# Fitting a helical minibinder to YmgB/AriR

The binder covered a largely hydrophobic helical surface of the biofilm development protein YmgB/AriR, bordered by acidic side chains and a short N-terminal loop. All structures and binding effects described here were computed, and none was measured.

Target sequence: MGIPGQALQNTHETLSQIIGKGIMELHRQGVDIQLGNLLAYLTGEQEKESDEARRFFIDLAIGLLSI

Starting binder, 82 residues: MSANEYTKKNIKKLALQFFKSERLKGEGKISQKTASKFLEVLALMIELQEPGLSEKEEERLMEANEKAMDEVEKMLEEDEAQ

The two are predicted to dock like this:
Amino acid sequence: MGIPGQALQNTHETLSQIIGKGIMELHRQGVDIQLGNLLAYLTGEQEKESDEARRFFIDLAIGLLSI
Amino acid sequence: MSANEYTKKNIKKLALQFFKSERLKGEGKISQKTASKFLEVLALMIELQEPGLSEKEEERLMEANEKAMDEVEKMLEEDEAQ
């Protein structure tokens, strides 16, 4: 029932991809790269995401950026 | 409490456990046992996101996750103390 050892590696990569894509998209849109703008972007992406695991990882990314 | 509410309530603690896990991994201090238990926590949190879970299934998963997160916290402290 658990995620195999590869999942820990995939978790870091997944979180990095989610955050990195957000920063790149803010840059493309000409929006200042600031924490508030990134959090708003990620919140919007989570609302559009249909995959339950991906929605969870977006939640985790928001959590990491908010501590 | 719903699975969504549970996830939101616990996400900061989970994020802190993830951050500490990554730091200890970089320092060469994380044990295989701790890494495996943290993966169990992630798996349980993902299962909680599944649609159509009964109230009993949600309660079982939340209880299992509470235990797993408590164990991860202790294991991270033990690994850090090395």

Binder helix 1 lay across target Phe56, Leu60 and Leu64, while helix 2 reached from target Gly5 and Leu8 to Glu52. Each round made changes to the best binder so far, called the working design.

## Round 1: Phe18Arg/Phe38Met/Leu42Met

Binder Phe18 rested against target Thr11, His12, Leu15 and Leu64. On helix 2, Phe38 met target Leu8, and Leu42 met target Thr11 and Phe56. Engineered into the working design, the changes loosened predicted binding. No reliable pose emerged. Burying arginine's charge may have been costly, although its effect was not isolated.

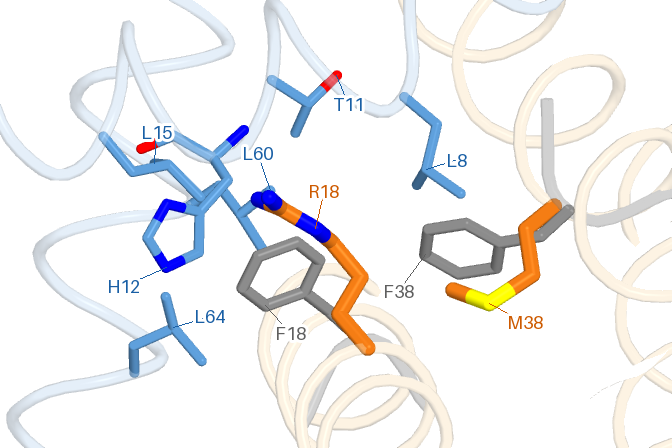
Phe18Arg and Phe38Met overlaid on the earlier pose near target Leu8, Leu15 and Leu64, with old side chains gray, new ones orange and target residues blue. Each close-up shows one of several predicted models, with close polar atoms joined by dashes; the text follows the consensus of the predictions, so the two can differ.

## Round 2: Phe19His/Leu39Gln

Binder Phe19 had no steady partner, while Leu39 touched target Gly5, Ala7 and Leu8. The computed comparison came out far better, and this variant became the working design. His19 reached target Ile67 and Gln39 retained target Ala7, although binder Lys8 lost its salt bridge to target Asp59. A polar amide may suit the loop's edge better than leucine, but either change could have been responsible.

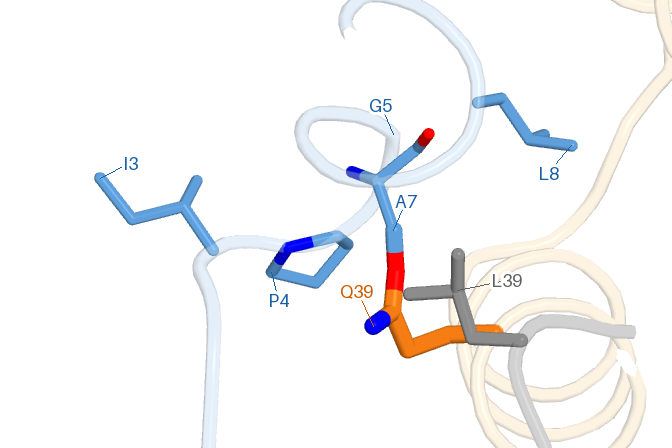
Leu39Gln beside target Gly5, Ala7 and Leu8.

## Round 3: Ile11Tyr/Leu16Phe/Gln49Tyr

Binder Ile11 lay against target Phe56, Asp59 and Leu60, Leu16 against target Ile67, and Gln49 against target Glu52 and Phe56. The variant's predicted grip was far looser than before. Its placement was uncertain, perhaps because the added rings crowded the interface.

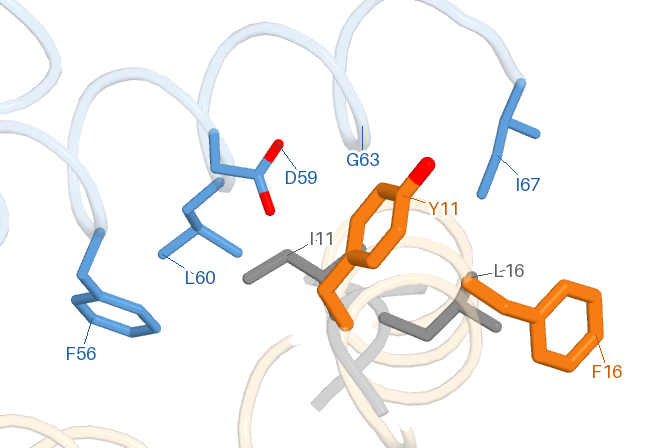
Ile11Tyr and Leu16Phe near target Phe56, Leu60 and Ile67.

## Round 4: Gln32Trp/Gln39Ile

On helix 2, Gln32 grazed target Pro4 and Gln39 contacted target Ala7. Relative to the working design, the variant was expected to bind far worse. It gave no dependable structure, but exchanging amides for hydrophobic groups may have suited the loop's polar backbone poorly.

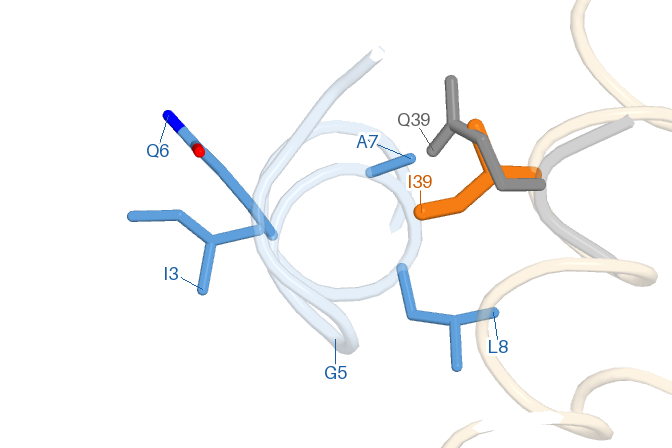
Gln39Ile overlaid on the earlier pose near target Gly5, Ala7 and Leu8.

## Round 5: Glu22Lys

Glu22, on helix 1, only brushed target Leu8 and His12. Introducing lysine greatly weakened predicted binding and left the pose unresolved. The charge reversal may have mattered, though such light contacts did not explain so large a loss.

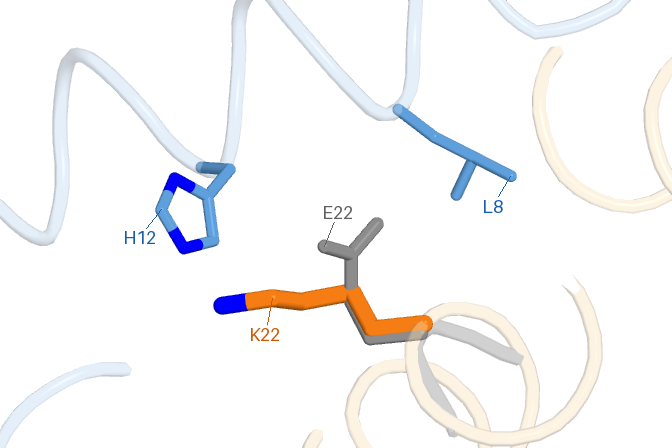
Glu22Lys overlaid on the earlier pose near target Leu8 and His12.

## Round 6: Ser21Leu/Gln39Met/Met45Lys

Binder Ser21 skimmed target Leu8, Gln39 met target Ala7, and Met45 leaned on target Phe56. Set against the working design, the prediction was far worse. No trustworthy pose resulted. A charge beside the aromatic ring and the loss of the amide were both plausible causes.

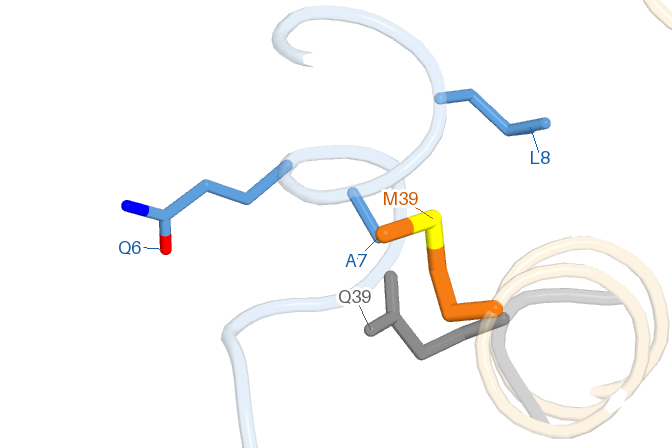
Gln39Met overlaid on the earlier pose near target Gln6, Ala7 and Leu8.

## Round 7: Ala15Ser

Ala15, on helix 1, sat against target Gly63 and Leu64. The variant's modelled hold was much looser, with no settled pose. Glycine lets a neighbouring helix approach closely, so the hydroxyl probably entered a tight, nonpolar space without a hydrogen-bond partner.

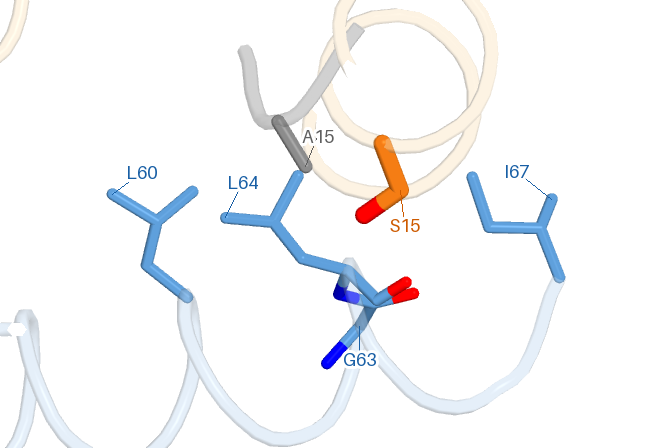
Ala15Ser facing target Gly63 and Leu64.

## Round 8: Ile11Tyr/Ala15Met

Binder Ile11 touched target Phe56, Asp59 and Leu60, and Ala15, one turn along, faced target Gly63 and Leu64. Compared with the working design, the variant was predicted to bind far worse. It could not be placed reliably, and the larger side chains may have held the helices apart.

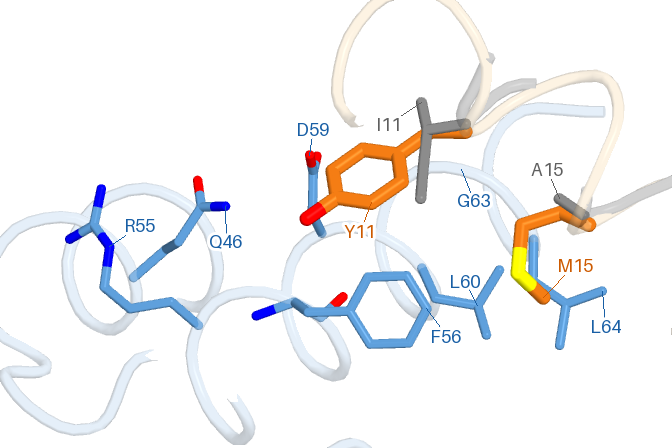
Ile11Tyr/Ala15Met overlaid on the earlier pose near target Phe56, Leu60 and Gly63.

## Round 9: Phe38Arg

Binder Phe38 covered target Leu8. Built into the working design, arginine sharply loosened predicted binding. No clear pose remained, and a charged group was probably a poor replacement for a ring shielding leucine from water.

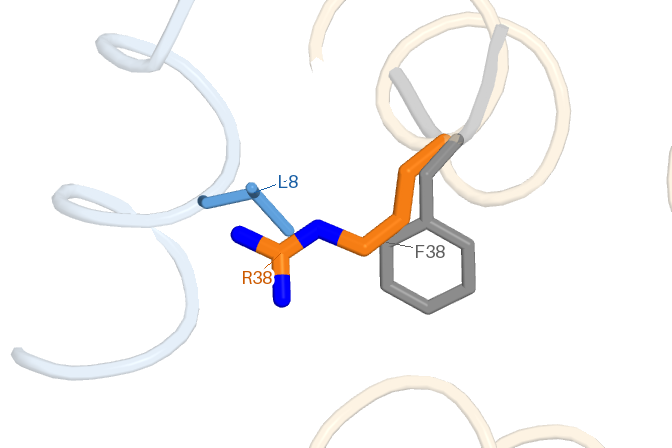
Phe38Arg overlaid on the earlier pose beside target Leu8.

## Round 10: Ser21Val

Ser21, on helix 1, made only glancing contact with target Leu8. The computed comparison favored valine, and the variant became the working design. Val21 still only grazed that leucine, so contacts did not explain the gain, though a small nonpolar group may suit the surroundings.

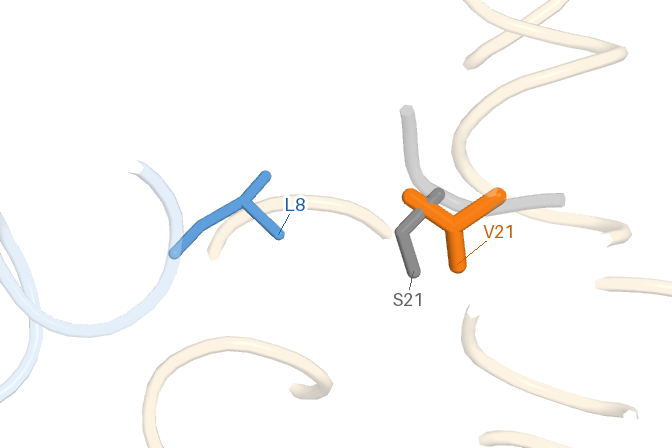
Ser21Val beside target Leu8.

## Round 11: Leu14Val/Leu16Trp

Binder Leu14 bridged target Phe56 and Leu60, while Leu16 touched target Ile67. The variant's predicted grip was looser than before. Val14 no longer reached target Phe56, and Trp16 kept target Ile67 while binder His19 lost it. The shorter valine or the bulkier tryptophan may have disturbed the fit.

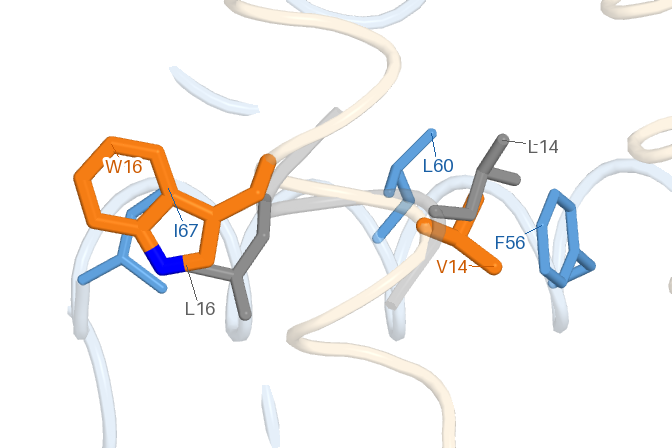
Leu14Val/Leu16Trp near target Phe56, Leu60 and Ile67.

## Round 12: Phe18Thr/Ala43Trp/Gln49Met

Binder Phe18 nestled among target Leu8, Thr11, His12, Leu15 and Leu64. On helix 2, Ala43 brushed target Pro4 and Ala7, and Gln49 met target Glu52, Ala53 and Phe56. Relative to the working design, expected binding was far worse. The pose was indeterminate. As in round 1, losing the ring may have mattered, but other changes accompanied it.

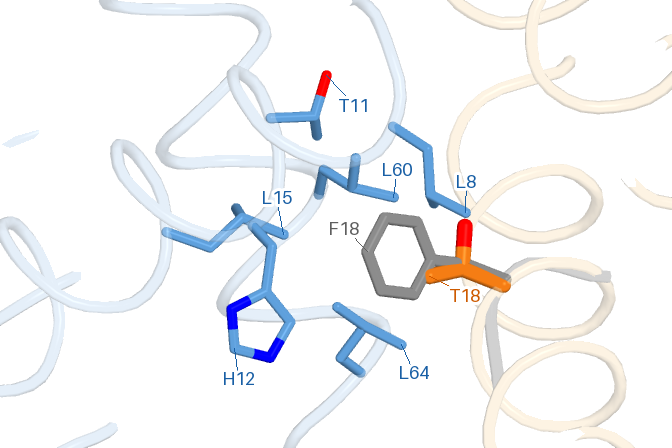
Phe18Thr overlaid on the earlier pose near target Thr11, His12, Leu15 and Leu64.

## Round 13: Ile11Met/Leu42Ala/Ile46Thr

Binder Ile11 contacted target Phe56, Asp59 and Leu60. On helix 2, Leu42 covered target Ala7, Leu8 and Thr11, and Ile46 met target Phe57. Together the changes greatly weakened modelled binding. Met11 kept the same partners, whereas Ala42 and Thr46 scarcely reached the target, suggesting that helix 2 had lost useful hydrophobic bulk.

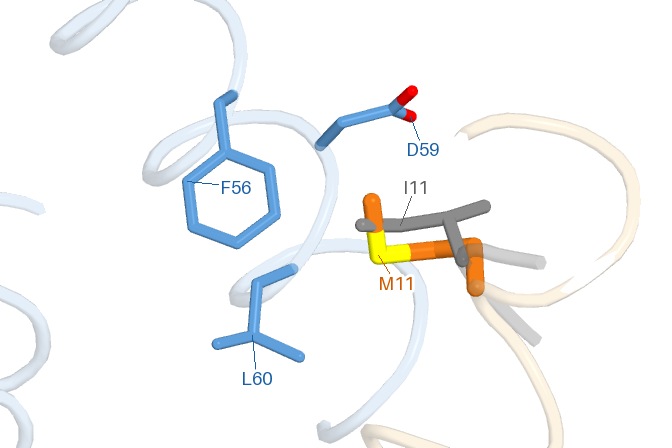
Ile11Met against target Phe56, Asp59 and Leu60.

## Round 14: Glu22Gln

Binder Glu22 lay at the fringe of target Leu8 and His12. The prediction for glutamine came out far worse, without a credible pose. Glutamine keeps glutamate's size but lacks its charge, so this result and round 5 suggested that the negative charge mattered, although no salt bridge accounted for it.

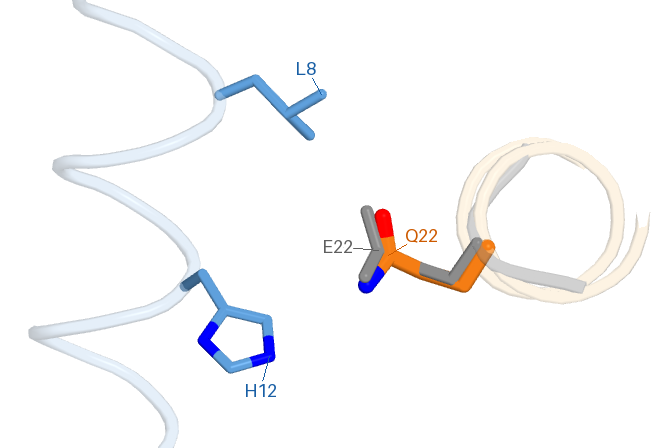
Glu22Gln overlaid on the earlier pose near target Leu8 and His12.

## Round 15: Asn4Arg/Ala35Ile/Gln39Asn

Binder Asn4 and Ala35 had no steady partners. Gln39 by now touched target Pro4, Gly5 and Leu8, hydrogen-bonding to that leucine's backbone. The variant's predicted grip was tighter, and it became the working design.

Asn39 hydrogen-bonded to the backbone of target Gly5, Ala7 and Leu8. Arg4 formed a salt bridge with target Glu52, though near the like charge of target Arg55, and Ile35 made no lasting contact. The shorter amide may have fitted the loop better, but it was not tested alone.

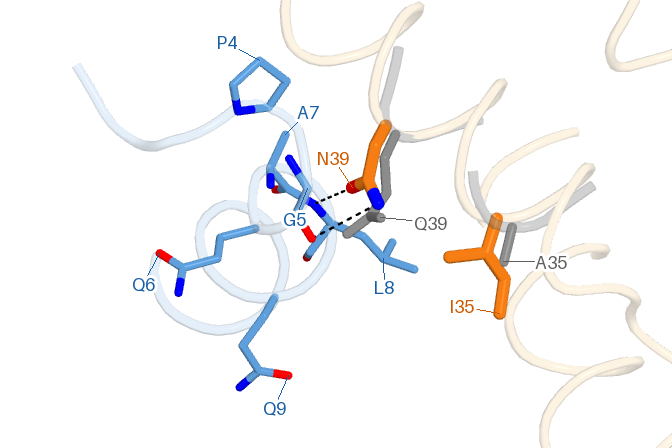
Gln39Asn and Ala35Ile with target Pro4 through Gln9.

## Round 16: Gln49Tyr

Gln49, near the end of helix 2, rested on target Glu52, Ala53 and Phe56. Compared with the working design, the variant was expected to bind far worse. Tyr49 touched target Glu52, Arg55 and Phe56 and hydrogen-bonded to target Asp59. Elsewhere, binder Arg4 lost its salt bridge, Thr7 left target Phe56, and Asn39 lost its bond to target Ala7. Accommodating the ring probably shifted the binder, at a cost exceeding the local gains.

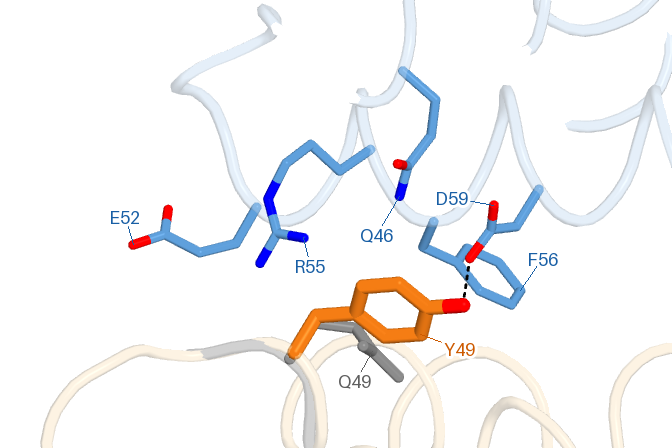
Gln49Tyr near target Glu52, Arg55, Phe56 and Asp59, with the old binder overlaid on the new pose.

## Round 17: Arg4Ala

Binder Arg4 paired with target Glu52 beside target Arg55. Engineered into the working design, alanine roughly preserved predicted binding and was not carried forward. Ala4 had no steady contact, so the salt bridge apparently added little, perhaps because nearby repulsion offset it.

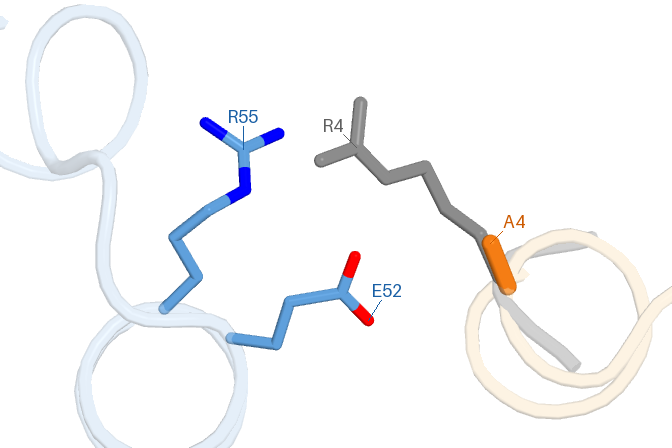
Arg4Ala near target Glu52 and Arg55.

## Round 18: Ile11Ser/Asn39Ser

Binder Ile11 lay on target Phe56, Asp59 and Leu60, while Asn39 bonded to the backbone of target Gly5, Ala7 and Leu8. The computed comparison was about even, and the working design was retained. Ser11 hydrogen-bonded to target Asp59, and Ser39 to the backbone of target Pro4. Binder Phe18 also gained target Leu60, and Ile46 gained target Phe56. These interactions may have compensated for those lost.

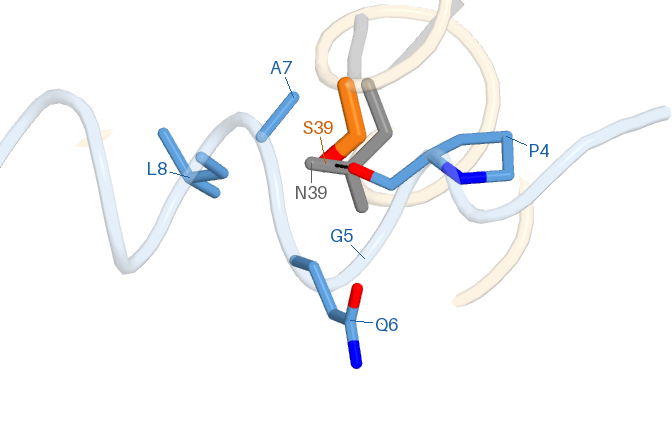
Asn39Ser beside target Pro4 through Leu8.

## What the target wants from a binder

The best design came from round 15 and was predicted to bind far better than the start, with a confidently modelled interface. It differed from the start by Asn4Arg/Phe19His/Ser21Val/Ala35Ile/Leu39Asn.

Final binder: MSAREYTKKNIKKLALQFHKVERLKGEGKISQKTISKFNEVLALMIELQEPGLSEKEEERLMEANEKAMDEVEKMLEEDEAQ

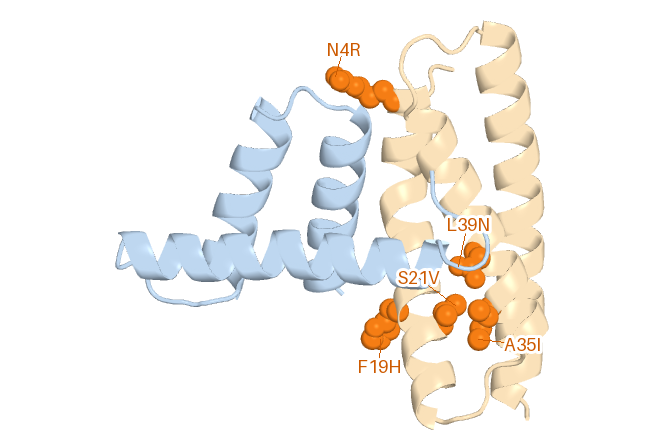
The final complex, with the target pale blue, the binder pale orange and side chains that differ from the start as orange spheres.

The predictions favored a hydrophobic binder face: Phe18, Phe38 and Leu42 around target Leu8, and Leu14, Met45 and Ile46 over target Phe56 and Phe57. They preferred a small alanine at binder position 15, valine over serine at 21, a negative charge at 22 and glutamine over tyrosine at 49. Position 39 appeared to suit a short polar side chain able to bond to the target's backbone, although it was never changed alone. Arginine at 4 was dispensable, and serine at 11 was tolerated alongside serine at 39.

The predictions disfavored adding charge to the hydrophobic face, trimming its large side chains at 14, 18, 42 and 46, and adding bulk at 11, 15 or 16, though most of that evidence came from combined changes.